User: The target is a flavodoxin from the Terrabacteria group: MSKIAVVYWSGTGNTEAMAEEIAKTCNADLYQSSKFNSDFVSNYEAIAFGCPSMGAEVLEEDDFAPMFDSVKGKLSGKKVALFGSYDWGDGEWMRNWQAECVELGAVMVSEGLICHLTPDEEGLAACRQLAEKLAL

The starting design is a 94-residue minibinder: DKEENVERIRNIMRRFREEREREGLPIGSPELIKKYFLELVEEFSPELQDPKVKRKIEKLLEEIRKTEDPKEAYRLLKKLLRVIVKALGIKVEQ

Co-folded model of the target and the binder:
């Protein structure tokens, strides 16, 4: 069992590509959001959460948000990273999400990582850097 | 069908992003934002005939006509998107 989890939702595959690169780099256990809940949180020293921007700059509401609501009471003091893809927004969803995690008392490993559309080589390199910070 | 409606929204918003980038502004001019707000309303008018939904859209139209602040115009565009996707029963990933 890894000390790190990567937990994500993706409809188009862009955020999934980020999640896979992060998990591979730091040897994390990889979960789609439908397979993760609060019972898993204490198993991990660090968790990366991934969710793309939805149309109006919100987290995905049917699967990811309920999962995140179920775990957020256990994030105080936990090492957390955030990541996701977007297209037409300006990163508002990630700024709001980061602020929420800080308010919850999570130990943020860096600013939330955003990637425009499908990660290119620079986007994948940023995912690997985020993974290295998770593993410290 | 729901997949078609997702793609219809993405096509409009992709064009908005491309034109915004040509303007060189972070969120676009209020005129550009209003253009794409109206395009969404017109595009989905046949599908959005519920009187409650129409009233919400008409209120947003009144608000965006009055605004000259690009940040406020963009907020109104986001509110419109929320109304449309909820009414169509779809999820739109950027």

How does it sit?

Advisor: All structures and binding effects here are predictions, not experimental findings. In binder helix 1, Met13, Arg17 and Arg20 meet target Trp88. In helix 4, Tyr74 hydrogen-bonds to target Glu57 and Lys78 forms a salt bridge with target Glu92. The binder's tail, Lys91 to Gln94, reaches among the target loops bearing Thr12, Ser53 and Trp88.

User: What happens with p.Glu18Asp and p.Gln94Ala?

Advisor: This mutant comes out ahead in the prediction and becomes the parent for further changes. Binder position 18, in helix 1, makes no lasting contact either way. Ala94 replaces glutamine's side-chain hydrogen bonds to target Asp87, Trp88 and Gly89 with backbone ones. A small residue may let the tail settle closer, though neither change is tested alone.

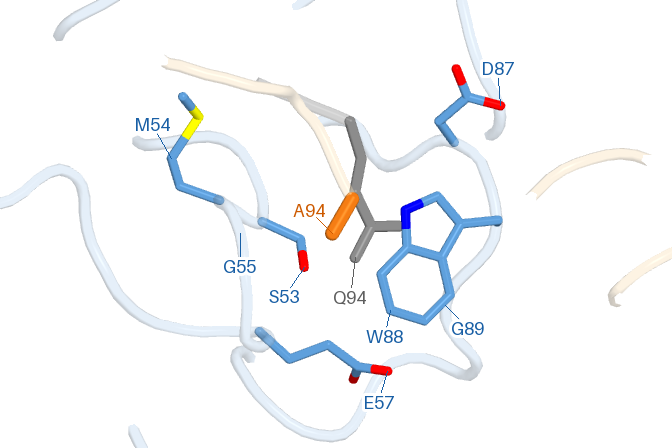
The p.Gln94Ala change, with the old side chain gray, the new one orange, and target residues including Ser53, Asp87 and Trp88 blue. These views use one predicted model apiece and draw its polar contacts as dashes; the description keeps to bonds found in a majority of the models.

User: And p.Leu81Ile with p.Ala94Tyr?

Advisor: The pair is predicted to weaken binding greatly. In helix 4, Ile81 keeps touching target Trp88 and adds Ala56. Binder Tyr94 loses the backbone bonds to target Asp87, Trp88 and Gly89, perhaps because its ring displaces the tail.

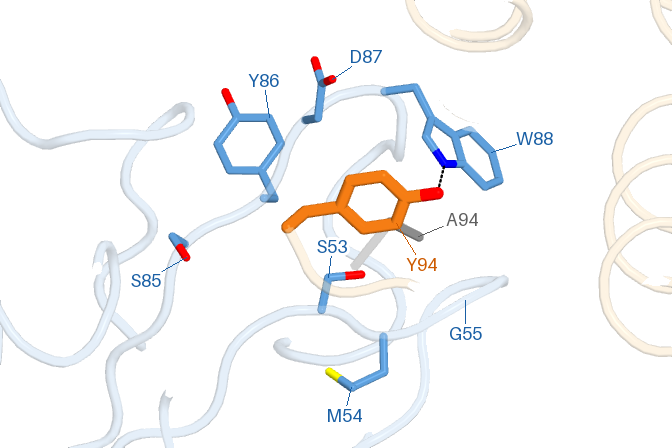
The p.Ala94Tyr change near target Ser53, Tyr86 and Trp88, with the old binder laid onto the new pose.

User: What about p.Lys78Ile alone?

Advisor: That is a large predicted loss. Isoleucine still rests against target Ala56 and Glu57 but cannot pair with Glu92, suggesting that lysine's charged tip matters.

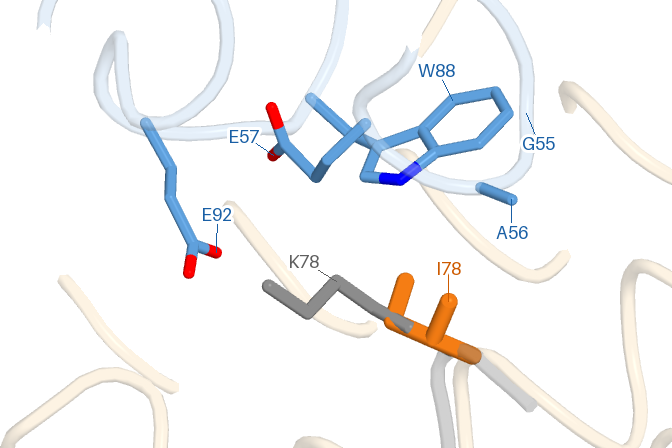
The p.Lys78Ile change beside target Ala56, Glu57 and Glu92.

User: How do p.Arg82Lys and p.Ala94Val fare?

Advisor: They come out behind in the prediction. Lys82, in helix 4, preserves the salt bridge to target Glu61. Binder Val94 loses backbone bonds to target Trp88 and Gly89, possibly because its branched side chain crowds the main chain.

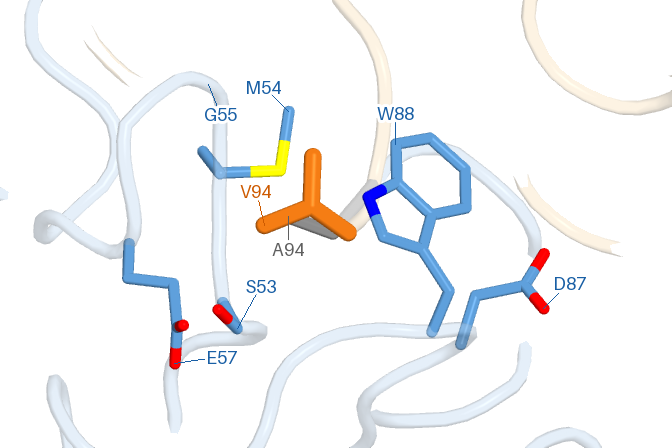
The p.Ala94Val change among target Ser53, Glu57 and Trp88.

User: What of p.Pro26Ser with p.Ala94Gln?

Advisor: The combination is computed to be unfavorable. Binder loop position 26 only grazes target Asp90 either way. Gln94 again bonds through its side chain, while binder Tyr74 and Leu81 lose their packing against target Trp88.

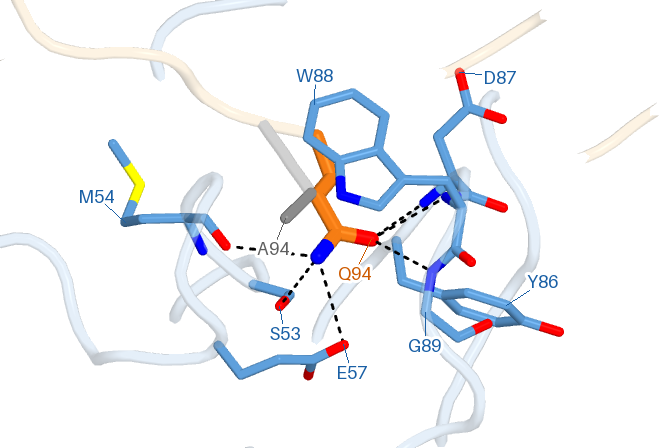
The p.Ala94Gln change near target Ser53, Asp87 and Trp88.

User: And p.Tyr74Ser with p.Lys78Tyr?

Advisor: This mutant falls far behind in the prediction. Binder Ser74 seems too short to keep tyrosine's hydrogen bond to target Glu57, and uncharged Tyr78 gives up the salt bridge to target Glu92.

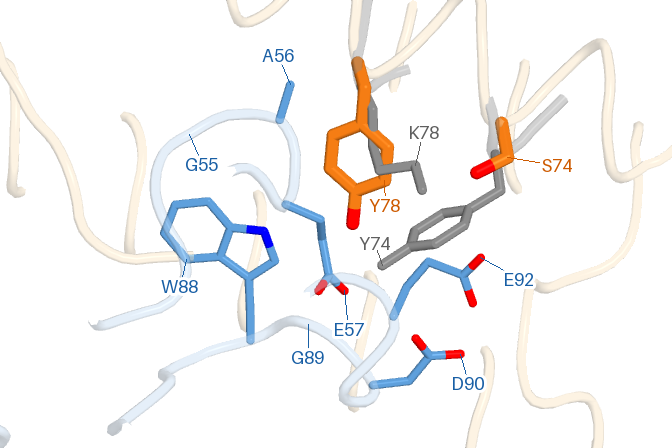
The p.Tyr74Ser and p.Lys78Tyr changes beside target Glu57, Trp88 and Glu92.

User: What do p.Glu93Arg and p.Ala94Gln do?

Advisor: They bring a large predicted loss. The parent's Glu93 hydrogen-bonds to target Thr12 and Ser85, but the mutant cannot be placed reliably, so its contacts offer no explanation.

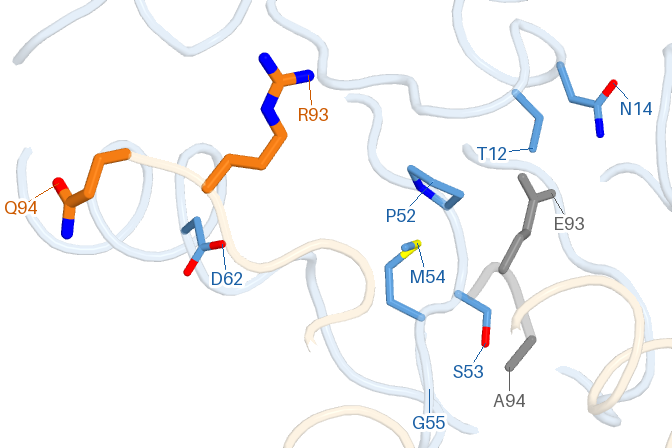
The p.Glu93Arg and p.Ala94Gln changes near target Thr12 and Ser53, with the mutant laid onto the parent's pose.

User: How about p.Lys78Arg with p.Glu93His?

Advisor: Together they are computed to be strongly unfavorable. Binder Arg78 stays positive yet misses target Glu92, so charge alone seems insufficient. Binder His93 trades glutamate's hydrogen bonds for packing against target Trp9, Gly11, Thr12 and Met54. Either change could be responsible.

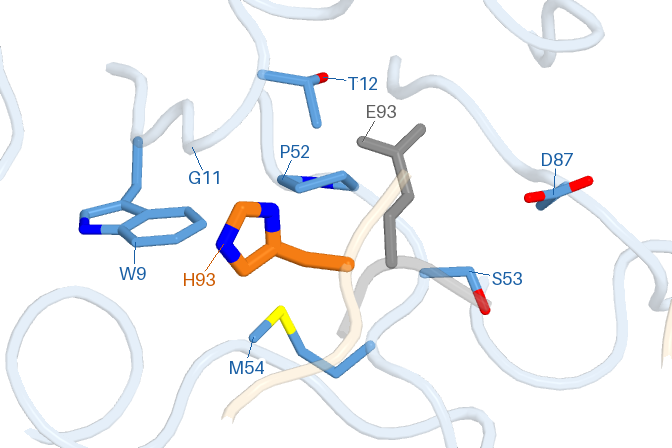
The p.Glu93His change among target Trp9, Thr12 and Met54.

User: And p.Ala94Phe by itself?

Advisor: It is predicted to weaken binding. The backbone bonds survive, but packing shifts from target Ser53 and Met54 toward Ala56, and binder Glu93 stops packing against target Ser85 and Tyr86. The ring's bulk may disturb its neighbor.

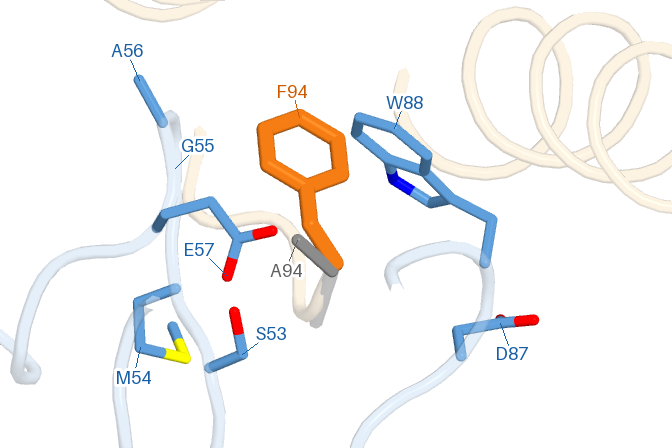
The p.Ala94Phe change beside target Gly55, Ala56 and Trp88.

User: What does p.Glu93Leu do?

Advisor: The predicted loss is large. Leucine's side chain cannot make glutamate's hydrogen bonds and touches only target Gly55, while binder Val92 loses its backbone bond to that glycine. The tail apparently gets little in return for its polar anchors.

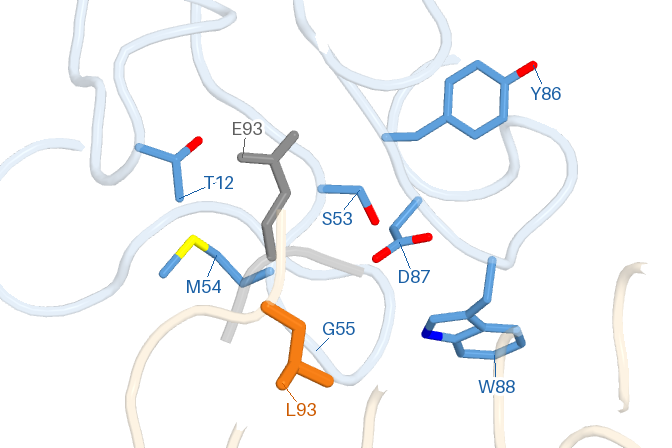
The p.Glu93Leu change near target Thr12, Gly55 and Tyr86.

User: What about p.Lys78Leu with p.Ala94Gln?

Advisor: This mutant comes out far behind in the prediction. Like isoleucine, binder Leu78 keeps the packing but forfeits the salt bridge to target Glu92. Binder Gln94 again substitutes side-chain bonds for most of alanine's backbone ones.

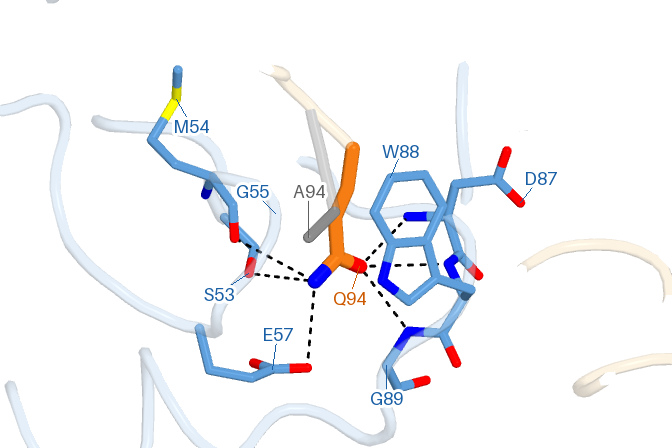
The p.Ala94Gln change among target Ser53, Glu57 and Gly89.

User: And p.Lys71Arg with p.Glu93Pro?

Advisor: The pair is predicted to strengthen binding, making this the new parent. In helix 4, Lys71 has no stable partner, whereas Arg71 pairs with target Asp90, despite lying near the like-charged target Arg95. Binder Pro93 exchanges hydrogen bonds for packing against target Trp9, Gly11, Thr12 and Met54, and the backbone of Ala94 now bonds to target Thr12. Histidine touches the same residues, so proline's rigidity may matter, but its effect cannot be separated from arginine's.

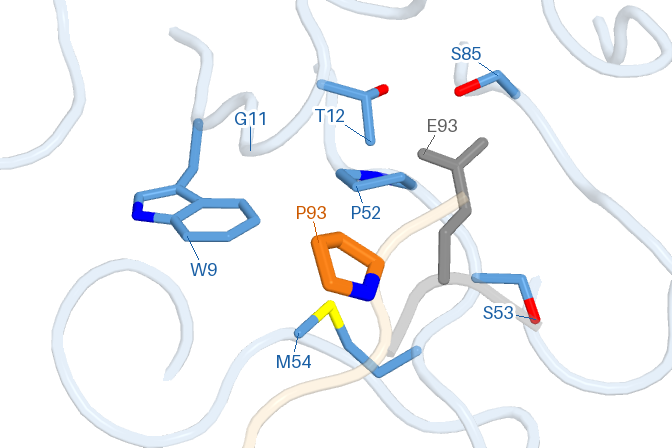
The p.Glu93Pro change beside target Trp9, Gly11, Thr12 and Met54.

User: How do p.Arg10Leu and p.Met13Phe fare?

Advisor: These helix 1 changes are computed to be highly unfavorable. Binder position 10 only brushes the target before and after, and Phe13 meets target Trp88 as methionine does. Binder Arg14 loses packing against target Asp87, but the contacts do not clearly explain so large an effect.

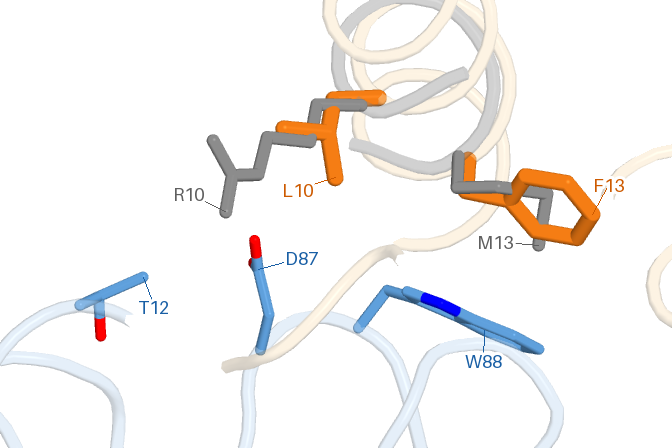
The p.Arg10Leu and p.Met13Phe changes near target Thr12, Asp87 and Trp88.

User: What of p.Met13Trp with p.Val92Asn?

Advisor: That is a predicted loss. Binder Trp13 stays against target Trp88 and adds a hydrogen bond to Gly89. Binder Asn92 bonds to target Asp87 but loses valine's backbone bond to Gly55, and binder Arg14 loses its salt bridge to that aspartate. The new bonds may not repay those lost.

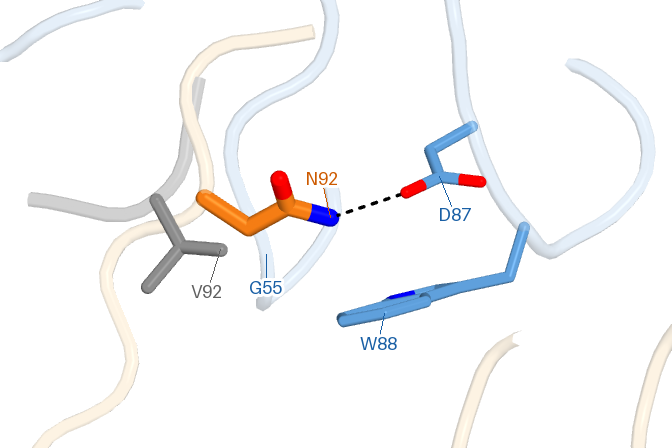
The p.Val92Asn change among target Gly55, Asp87 and Trp88.

User: And p.Pro93Ser with p.Ala94Gln?

Advisor: They are predicted to weaken binding sharply. Binder Ser93 still touches target Trp9 and Met54 but leaves Gly11 and Thr12, while Gln94 lacks alanine's backbone bonds to target Thr12 and Asn14. A more flexible tail may hold that loop less well.

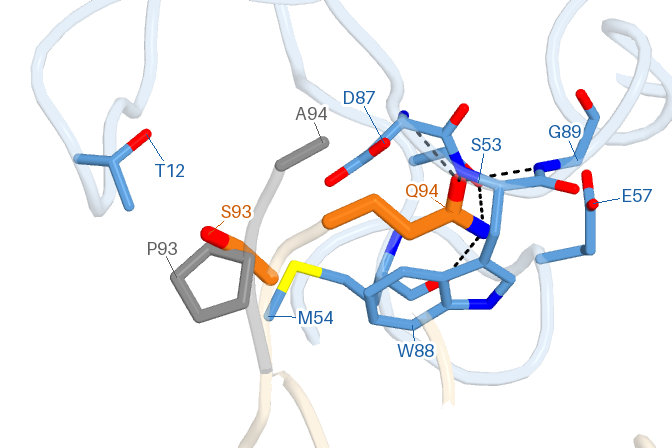
The p.Pro93Ser and p.Ala94Gln changes near target Thr12, Met54 and Trp88.

User: What does p.Phe16Trp do?

Advisor: It gives a predicted gain and is kept. In helix 1, Phe16 has no consistent target contact, whereas Trp16 reaches target Trp88, probably thanks to its larger ring system. Binder Arg20 also gains a hydrogen bond to the backbone of target Gly89.

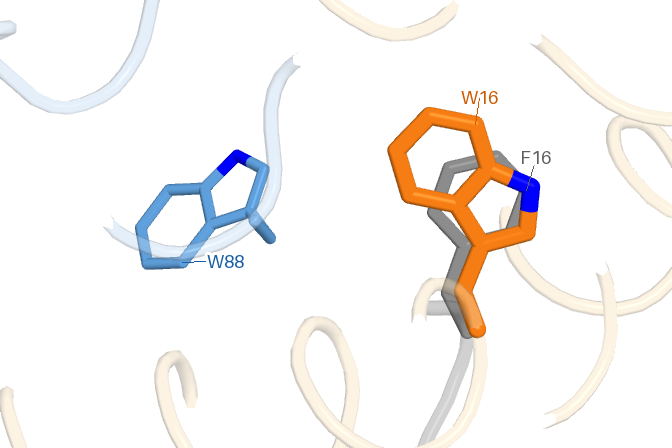
The p.Phe16Trp change beside target Trp88.

User: Which design is best overall?

Advisor: The one carrying p.Phe16Trp, p.Glu18Asp, p.Lys71Arg, p.Glu93Pro and p.Gln94Ala comes out far ahead of the start in the prediction, with a confidently modelled interface: DKEENVERIRNIMRRWRDEREREGLPIGSPELIKKYFLELVEEFSPELQDPKVKRKIEKLLEEIRKTEDPREAYRLLKKLLRVIVKALGIKVPA

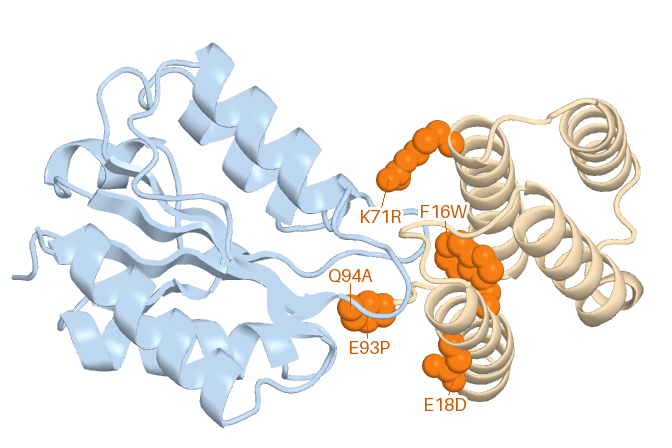
The whole final complex, with the target pale blue, the binder pale orange, and side chains that differ from the start as orange spheres.

User: What does this target want from a binder?

Advisor: The predictions favor nonpolar packing around target Trp88, from binder Met13, Trp16 and Val92. They also favor positive side chains facing the target's acidic surface: binder Arg14, Arg71, Lys78 and Arg82 pair with target Asp87, Asp90, Glu92 and Glu61 respectively, and binder Lys91 with target Glu60 and Asp62. The favored tail is compact, with Pro93 packing and Ala94 bonding through its backbone, although proline is tested only alongside Arg71.

In the binder, the predictions argue against replacing Lys78, putting leucine at 93 or enlarging Ala94. Aromatic residues at 13 also look unpromising, though that evidence comes only from paired changes.